Editing an antibody against Streptomyces EspC

The starting design was an antibody Fv modelled against a largely helical face of EspC, a type VII ESX excreted virulence factor from Streptomyces sp. Ag109_O5-10.

Target sequence: MDMSSREIRMPLGEIVAVLQDLNEFVVSLDRLGSRQAAGTADEHTVVKFIADWDVARRLARARHVISVALDAQLSEEDNAEIDALCDQGHFYGTDGATSPSTDQSG

Starting design: VH: EVQLVQSGAEVKKPGASVKVSCKASGFKSNNYELHWVRQRPGQGLEWIGWIFVLEGNTMFDPKFQGKARITVDASISTAYLELSRLRSDDTAVYYCSRRRFEYWGQGTLVTVSS VL: AVVMTQTPLSLPVTLGQPASISCKSSQSLVYAGEYTLLNWFQQRPGQSPKRLIYLLSKRASGVPDRFSGSGSGTDFTLKISRVEAEDLGVYYCWQYVSEIPTFGQGTKLEIK

Modelled complex:
Amino acid sequence: MDMSSREIRMPLGEIVAVLQDLNEFVVSLDRLGSRQAAGTADEHTVVKFIADWDVARRLARARHVISVALDAQLSEEDNAEIDALCDQGHFYGTDGATSPSTDQSG
Amino acid sequence: EVQLVQSGAEVKKPGASVKVSCKASGFKSNNYELHWVRQRPGQGLEWIGWIFVLEGNTMFDPKFQGKARITVDASISTAYLELSRLRSDDTAVYYCSRRRFEYWGQGTLVTVSS
Amino acid sequence: AVVMTQTPLSLPVTLGQPASISCKSSQSLVYAGEYTLLNWFQQRPGQSPKRLIYLLSKRASGVPDRFSGSGSGTDFTLKISRVEAEDLGVYYCWQYVSEIPTFGQGTKLEIK
């Protein structure tokens, strides 16, 4: 399937709901990064943000909204191809997993 | 290839609880969007609920709210359906299925009798 | 909740002849103004259900071309052009346009 030419329609309300969550996380993480650089935040601060803002659950629901739209508009074969692409990720917390940035120059 | 293998048949008394498992092989990511569906003897399919990744991302048909609980243990690629306060009319075959219903478990017979 | 109503509930057939099963929904099954989210399942005796037709008219992998789905709005039809012995079992229509998927009662296809 040619992903670059394929178009998916979503109700605007679903797009806005996902965008609101993503924006809150992006802005919050940017501010946490500035605080870490300034020495006013540490790994405890980040863990607390993830718990207090319910980040894991909200991201899972945002992903689900996108998945439902794909289910509704793509063939069985195309959805299986997308699943395979998503399975190529670098998932944190498994033995032998590497981050996308482990290509270090030294 | 994805394959869903469920736990074996259960016999329970009214008022007991049951926990049915559904083990997925071929899962490479944490995309555990699974449905649970039951089929009572001689009747059609009834949707129970689904789970997306974490227990907090579940939804149930209203008649199962408070009676059913769906969880996932990703470390062993297994989803669970727990039913509480069983009644004789909960006797059914219970199926797990993937989000698009493209793969189904073999079913688990739960018999509730005194 | 979206109510799915199938007729008939039992359909006696002769092998080699066509069969037709009706499904009606209490609400439109159209998503994003374009896609009709109606599916059909087949359940052979003693087996789990399997997906037969999805997105109104698309056949799932391995489903013979004698099966076809059609319809519009709230009225849908599953057709088998020439019934074969392996087609016997129960057929369910199913929707996922709402948050809660719902199923028709099933139509049992059986030999006359």
């Amino acid at each position: 399937m040619d992903m670059s030419s394929r178009e998916i329609r979503m109700p605007l309300g679903e797009i806005v709901a996902v965008l609101q969550d993503l924006n809150e996380f992006v802005v919050s993480l940017d501010r946490l990064g500035s605080r870490q650089a300034a020495g006013t935040a540490d790994e405890h601060t980040v863990v607390k943000f993830i718990a207090d803002w319910d980040v894991a659950r909200r991201l899972a629901r945002a992903r689900h909204v996108i998945s439902v739209a794909l289910d509704a508009q793509l063939s069985e074969e195309d959805n299986a191809e997308i699943d395979a692409l998503c399975d190529q990720g670098h998932f944190y917390g498994t033995d032998g997993a590497t981050s996308p940035s482990t290509d270090q120059s030294g | 290839e994805v394959q869903l293998v469920q736990s074996g048949a259960e016999v329970k008394k009214p008022g007991a609880s049951v926990k049915v498992s559904c083990k997925a092989s071929g899962f490479k990511s944490n995309n555990y969007e699974l449905h649970w569906v039951r089929q009572r003897p001689g009747q059609g399919l009834e949707w129970i609920g689904w789970i997306f990744v974490l227990e907090g991302n579940t939804m149930f048909d209203p008649k199962f709210q408070g009676k059913a609980r769906i969880t996932v243990d990703a470390s062993i690629s297994t989803a669970y359906l727990e039913l509480s306060r069983l009644r004789s009319d909960d006797t059914a075959v219970y199926y797990c299925s993937r989000r698009r219903f493209e793969y189904w478990g073999q079913g688990t017979l739960v018999t509730v009798s005194s | 909740a979206v109510v799915m109503t199938q007729t008939p509930l039992s359909l006696p057939v002769t092998l080699g002849q066509p069969a037709s099963i009706s499904c009606k929904s209490s609400q439109s099954l159209v998503y994003a103004g374009e896609y009709t989210l109606l599916n059909w399942f087949q359940q052979r005796p003693g087996q789990s259900p399997k997906r037969l037709i999805y997105l109104l008219s698309k056949r799932a992998s391995g489903v013979p071309d004698r099966f076809s789905g059609s319809g519009s709005g709230t009225d849908f039809t599953l057709k088998i052009s020439r019934v074969e012995a392996e087609d016997l079992g129960v057929y369910y229509c199913w929707q996922y346009v709402s948050e809660i998927p719902t199923f028709g009662q099933g139509t049992k296809l059986e030999i006359k």

Numbering is sequential along each chain, and antibody residues are labelled VH or VL. The VH loops reached the target's R57 to R63 stretch and its acidic D71, D83 and D87, while VL lay over the target's R9 to E14 and A69 to E76. All structures and binding changes here came from computation, not experiment.

The first candidate changed L to W at VL position 55, where leucine rested against the target's A72. It ranked far worse than the start. No reliable pose emerged, possibly because tryptophan was too bulky to sit so close to the helix.

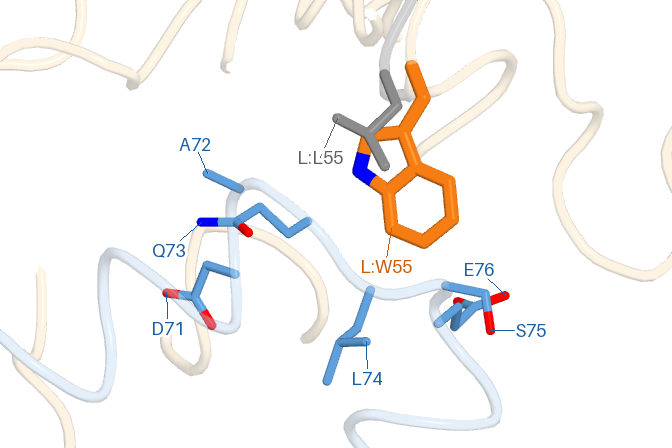
VL L55W laid onto the earlier pose near A72 and E76, with the old side chain gray, the new one orange and target residues blue. Throughout, dashed lines are the polar contacts of just the one model drawn; the text follows the consensus of the predictions, so the two can differ.

Next came Y to W at VL position 31 and Y to A at VL position 54. The former tyrosine touched the target's P11, A69 and A72 and hydrogen bonded to E14, while the latter leaned on E76. Computed binding barely moved, so the start was kept. The tryptophan covered M10, P11, V68 and A69, perhaps offsetting the lost hydrogen bond and E76 contact.

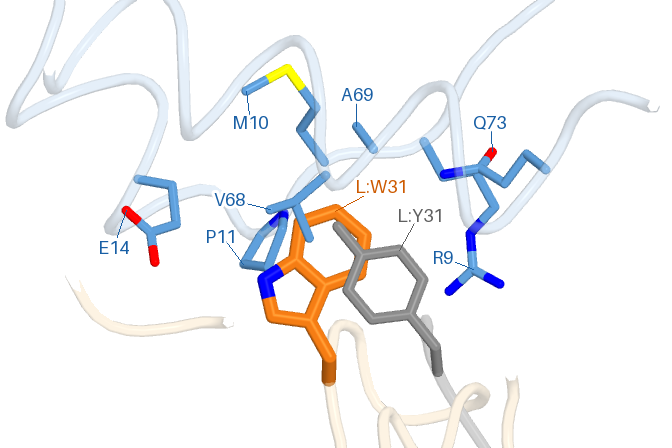
VL Y31W beside the target's M10, P11, E14, V68 and A69.

Another candidate changed L96's starting residue, Y to L at VL position 96, where tyrosine had no consistent target contact. It was expected to be a weaker binder. The pose became uncertain, which the contacts did not explain.

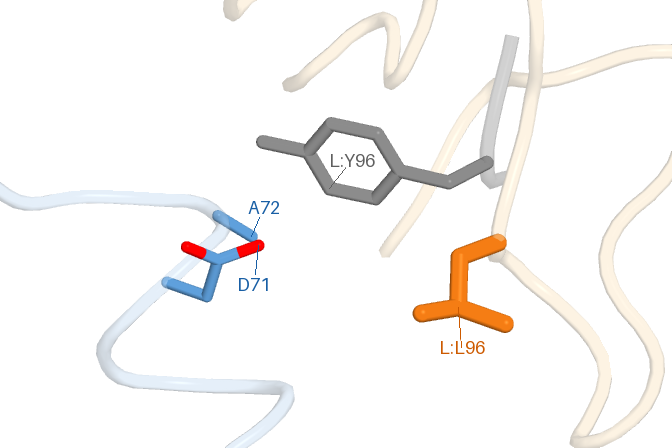
VL Y96L with the target's D71 and A72.

At VH position 52, phenylalanine lay against the target's A60 and R63. Changing F to Y was predicted to stabilize the complex, giving a new best design. The tyrosine kept only R63, but the pose shifted: VH S29 hydrogen bonded to the backbone of D83, and the VH N30 backbone to D87. The gain may have come from this repositioning.

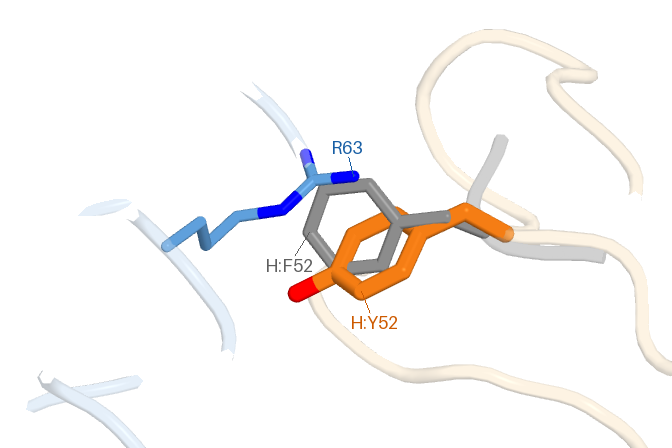
VH F52Y near the target's R63, with the old binder laid onto the new pose.

On that design, E to D at VH position 55 was paired with F to L at VH position 101. The glutamate formed a salt bridge with the target's R63, and the phenylalanine had no steady contact. Computed binding went up, and both edits were kept. The shorter aspartate preserved the bridge, the leucine also lacked steady contact, and VH E33 gained a hydrogen bond to H64. Neither edit could be credited alone.

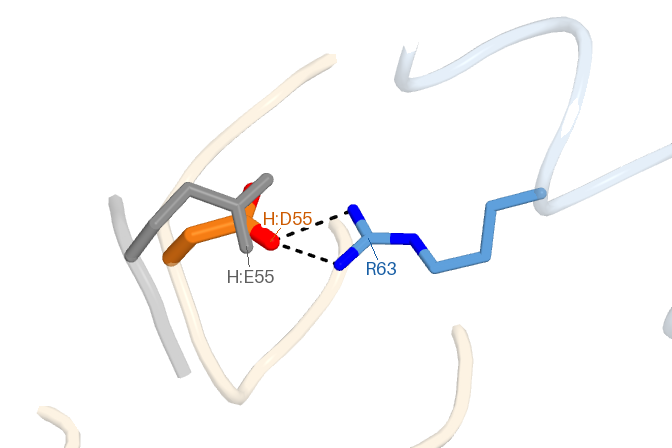
VH E55D beside the target's R63.

Then came D to Y at VH position 55, replacing that partner of R63. This candidate was predicted to bind much more weakly and was dropped. It had no dependable pose, plausibly because a large neutral ring could not replace a compact negative charge.

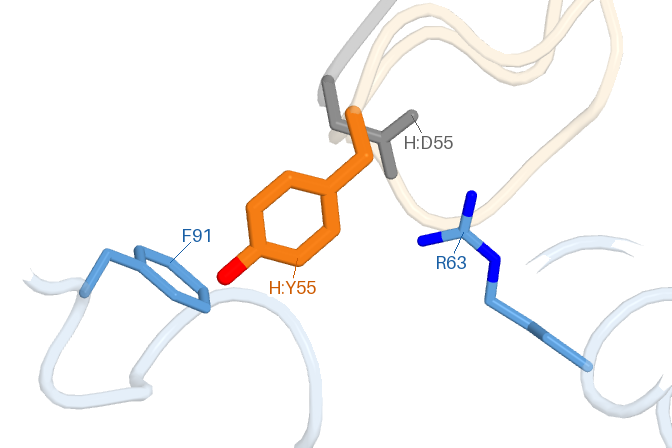
VH D55Y laid onto the earlier pose, with the target's R63 and F91.

The following candidate combined Y to F at VH position 52 with N to I at VH position 57, which touched the target's R63 and A60 respectively. It ranked better and became the best design so far. The restored phenylalanine stayed on R63, while isoleucine covered both A56 and A60. A nonpolar side chain should suit those alanines, although the paired edits left its share uncertain.

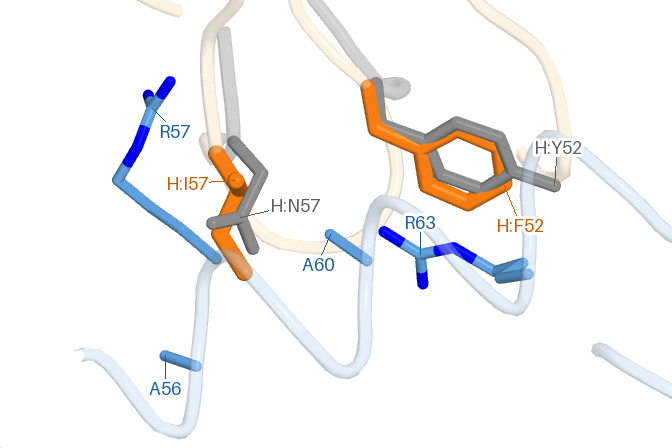
VH N57I and Y52F with the target's A56, A60 and R63.

D to N at VH position 55 was tried with Y to G at VL position 35. The aspartate paired with the target's R63, and the tyrosine lay across A72 and Q73. Computed binding fell sharply. Asparagine held no steady contact and glycine only grazed A72. Losing the charge, the packing or both probably outweighed a new salt bridge from VH E33 to R63.

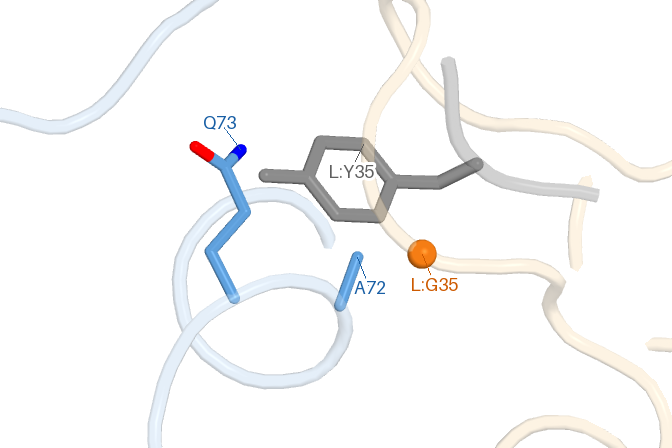
VL Y35G near the target's A72 and Q73.

At VH position 31, where asparagine touched and hydrogen bonded to the target's D83, the edit was N to M. The ranking was essentially unchanged, and asparagine stayed. Methionine lay against D83 and C86, apparently trading a hydrogen bond for packing of similar value.

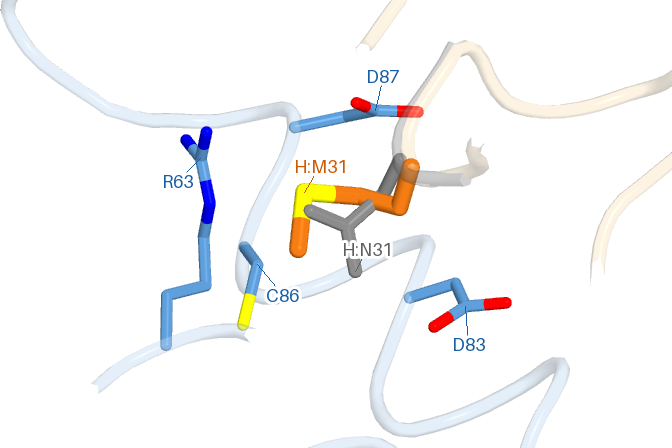
VH N31M with the target's D83 and C86.

M to W at VH position 59 came with Y to L at VL position 35. The methionine only brushed the target's R57 and R61, while the tyrosine covered A72 and Q73. Predicted binding held level, and neither edit was adopted. Tryptophan settled against both arginines and leucine kept the tyrosine's partners, suggesting that a ring was not essential at VL 35.

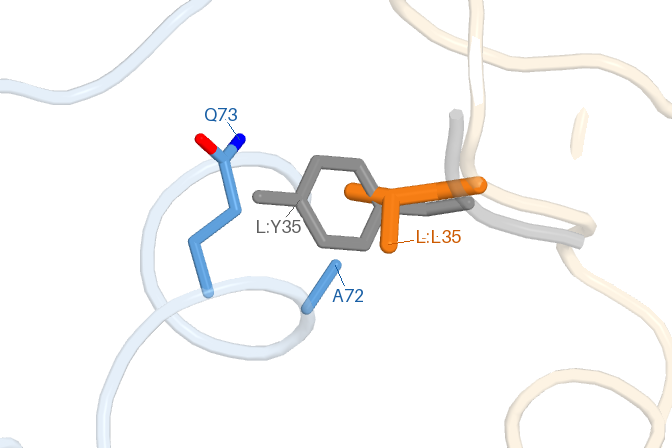
VL Y35L beside the target's A72 and Q73.

The next pair was F to Q at VH position 52 and R to L at VH position 99. The phenylalanine rested on the target's R63, and the arginine formed salt bridges with D71 and D83. This candidate was predicted to destabilize the complex. Glutamine still reached R63, but leucine hardly met D71, and VL R51 lost its bridge to E76. The missing charge was a likely cost, though the missing ring may also have mattered.

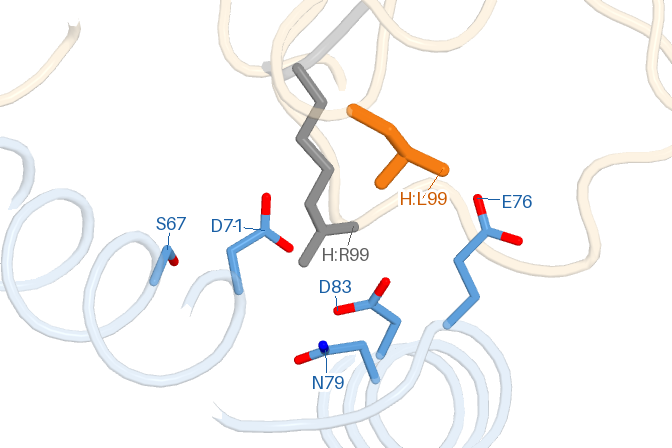
VH R99L near the target's D71 and D83.

R to K at VH position 99 altered the same partner of D71 and D83. It ranked about level with the best design so far, which was retained. Lysine made both salt bridges, suggesting that positive charge mattered more than arginine's particular shape.

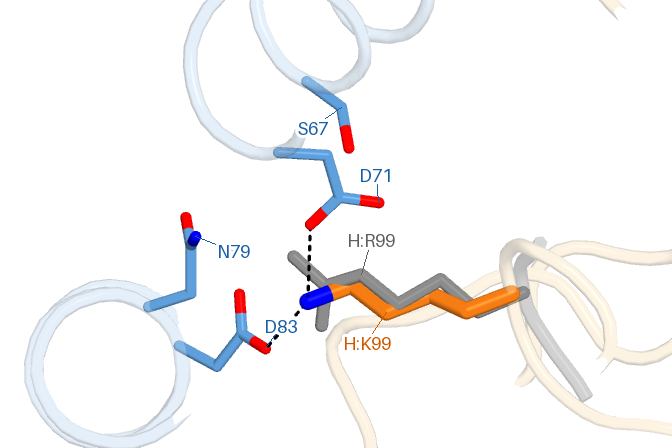
VH R99K with the target's D71 and D83.

At VH position 52, the ring on R63 was then changed from F to N. A much weaker binder was expected. Asparagine scarcely reached R63, VH S29 and N30 lost their hydrogen bonds to D87, and VH L54 left F91. The ring, lying against the arginine, probably helped position the neighboring loops.

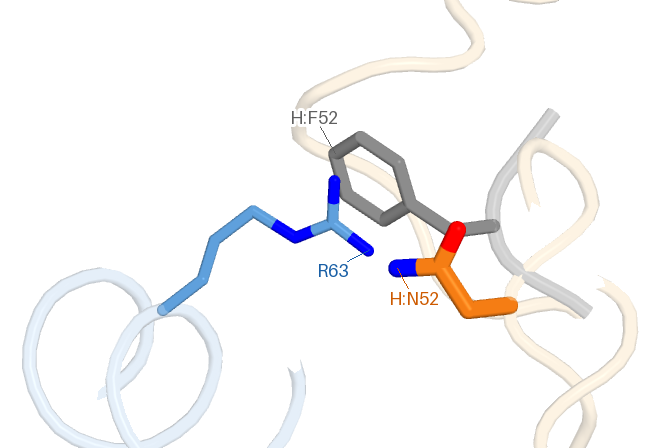
VH F52N near the target's R63.

F to Y at VH position 52 returned, now with L to F at VH position 101. The phenylalanine touched R63, while the leucine had no stable target contact. Computed binding went down. Tyrosine kept R63 and the new phenylalanine made no steady contact, but VH R100 lost its hydrogen bond to S67. Since tyrosine had helped earlier, either its effect depended on its neighbors or position 101 mattered indirectly.

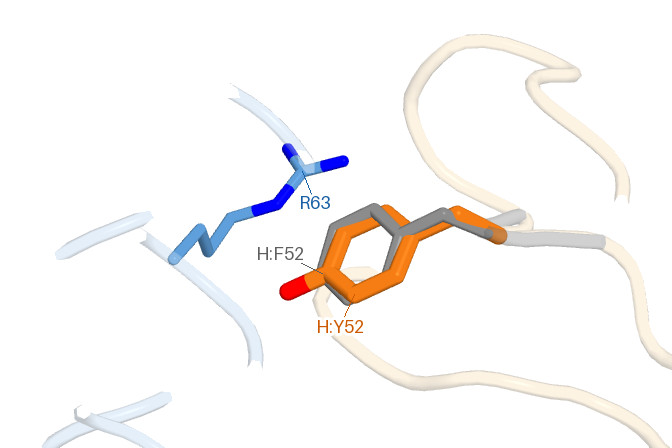
VH F52Y beside the target's R63.

S to Y at VH position 29 was combined with T to P at VH position 58. The serine touched the target's D83 and hydrogen bonded to D87, and the threonine's backbone hydrogen bonded to R57. The candidate ranked far worse. Tyrosine spread over D83, A84 and D87, and proline barely met R57. Both hydrogen bonds were gone, and the added packing apparently could not compensate.

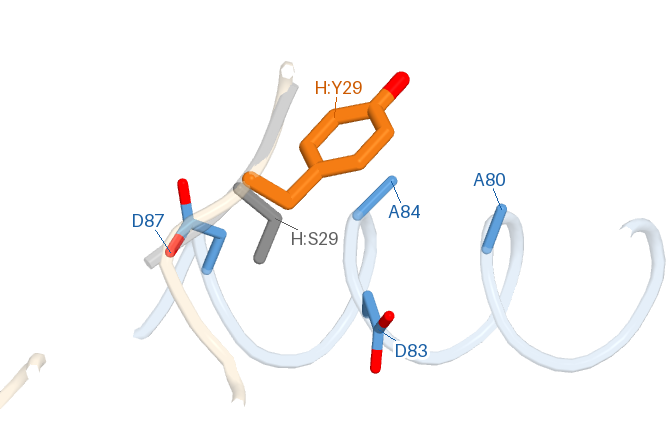
VH S29Y with the target's D83, A84 and D87.

R to E at VH position 99 came with Y to R at VL position 96. The arginine bridged the target's D71 and D83, and the tyrosine by now rested on V68. The pair was predicted to bind far more weakly. The new arginine hydrogen bonded to H64, but glutamate sat close to both aspartates. Charge repulsion was a likely cause, though the VL edit could have contributed.

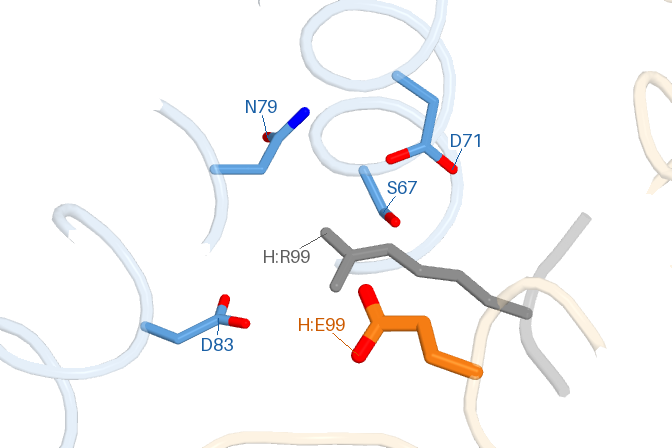
VH R99E near the target's D71 and D83.

The overall best design carried E to D at VH position 55, N to I at VH position 57 and F to L at VH position 101, with VH 52 back at phenylalanine. It ranked far better than the start, and its interface was predicted with confidence.

Final design: VH: EVQLVQSGAEVKKPGASVKVSCKASGFKSNNYELHWVRQRPGQGLEWIGWIFVLDGITMFDPKFQGKARITVDASISTAYLELSRLRSDDTAVYYCSRRRLEYWGQGTLVTVSS VL: AVVMTQTPLSLPVTLGQPASISCKSSQSLVYAGEYTLLNWFQQRPGQSPKRLIYLLSKRASGVPDRFSGSGSGTDFTLKISRVEAEDLGVYYCWQYVSEIPTFGQGTKLEIK

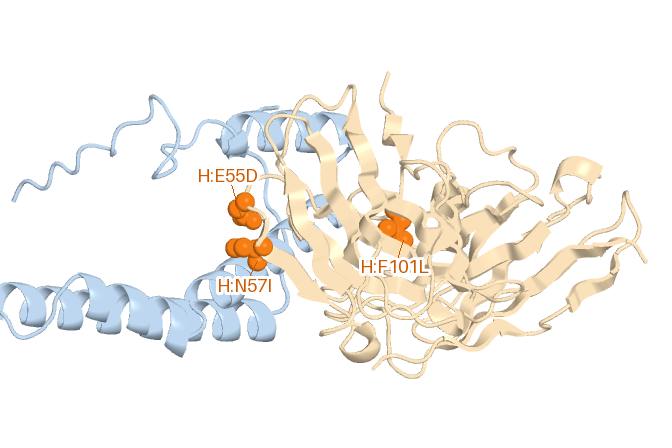
The whole final complex, with the target pale blue, the binder pale orange and side chains that differ from the start as orange spheres.

Against this target, the predictions favor matched charges: arginine or lysine at VH 99 facing D71 and D83, and an acid at VH 55 facing R63. They also favor an aromatic ring at VH 52 against R63 and, less certainly, a nonpolar side chain at VH 57 over A56 and A60. The modelled interface further draws on hydrogen bonds from VH S29 and the VH T58 backbone, and on salt bridges from VH R100 to D71, VL E34 to R9, VL R51 to E76 and VL E99 to R61, although those bridges were never edited directly.

In VL, the predictions favor leucine at 55 against A72, tyrosine at 96, and tyrosine or leucine at 35 over A72 and Q73. They argue against tryptophan at VL 55, tyrosine at VH 55 and asparagine at VH 52. With the caution due to paired edits, they also discourage losing or reversing the charge at VH 99, glycine at VL 35, and giving up the hydrogen bonds at VH 29 and 58.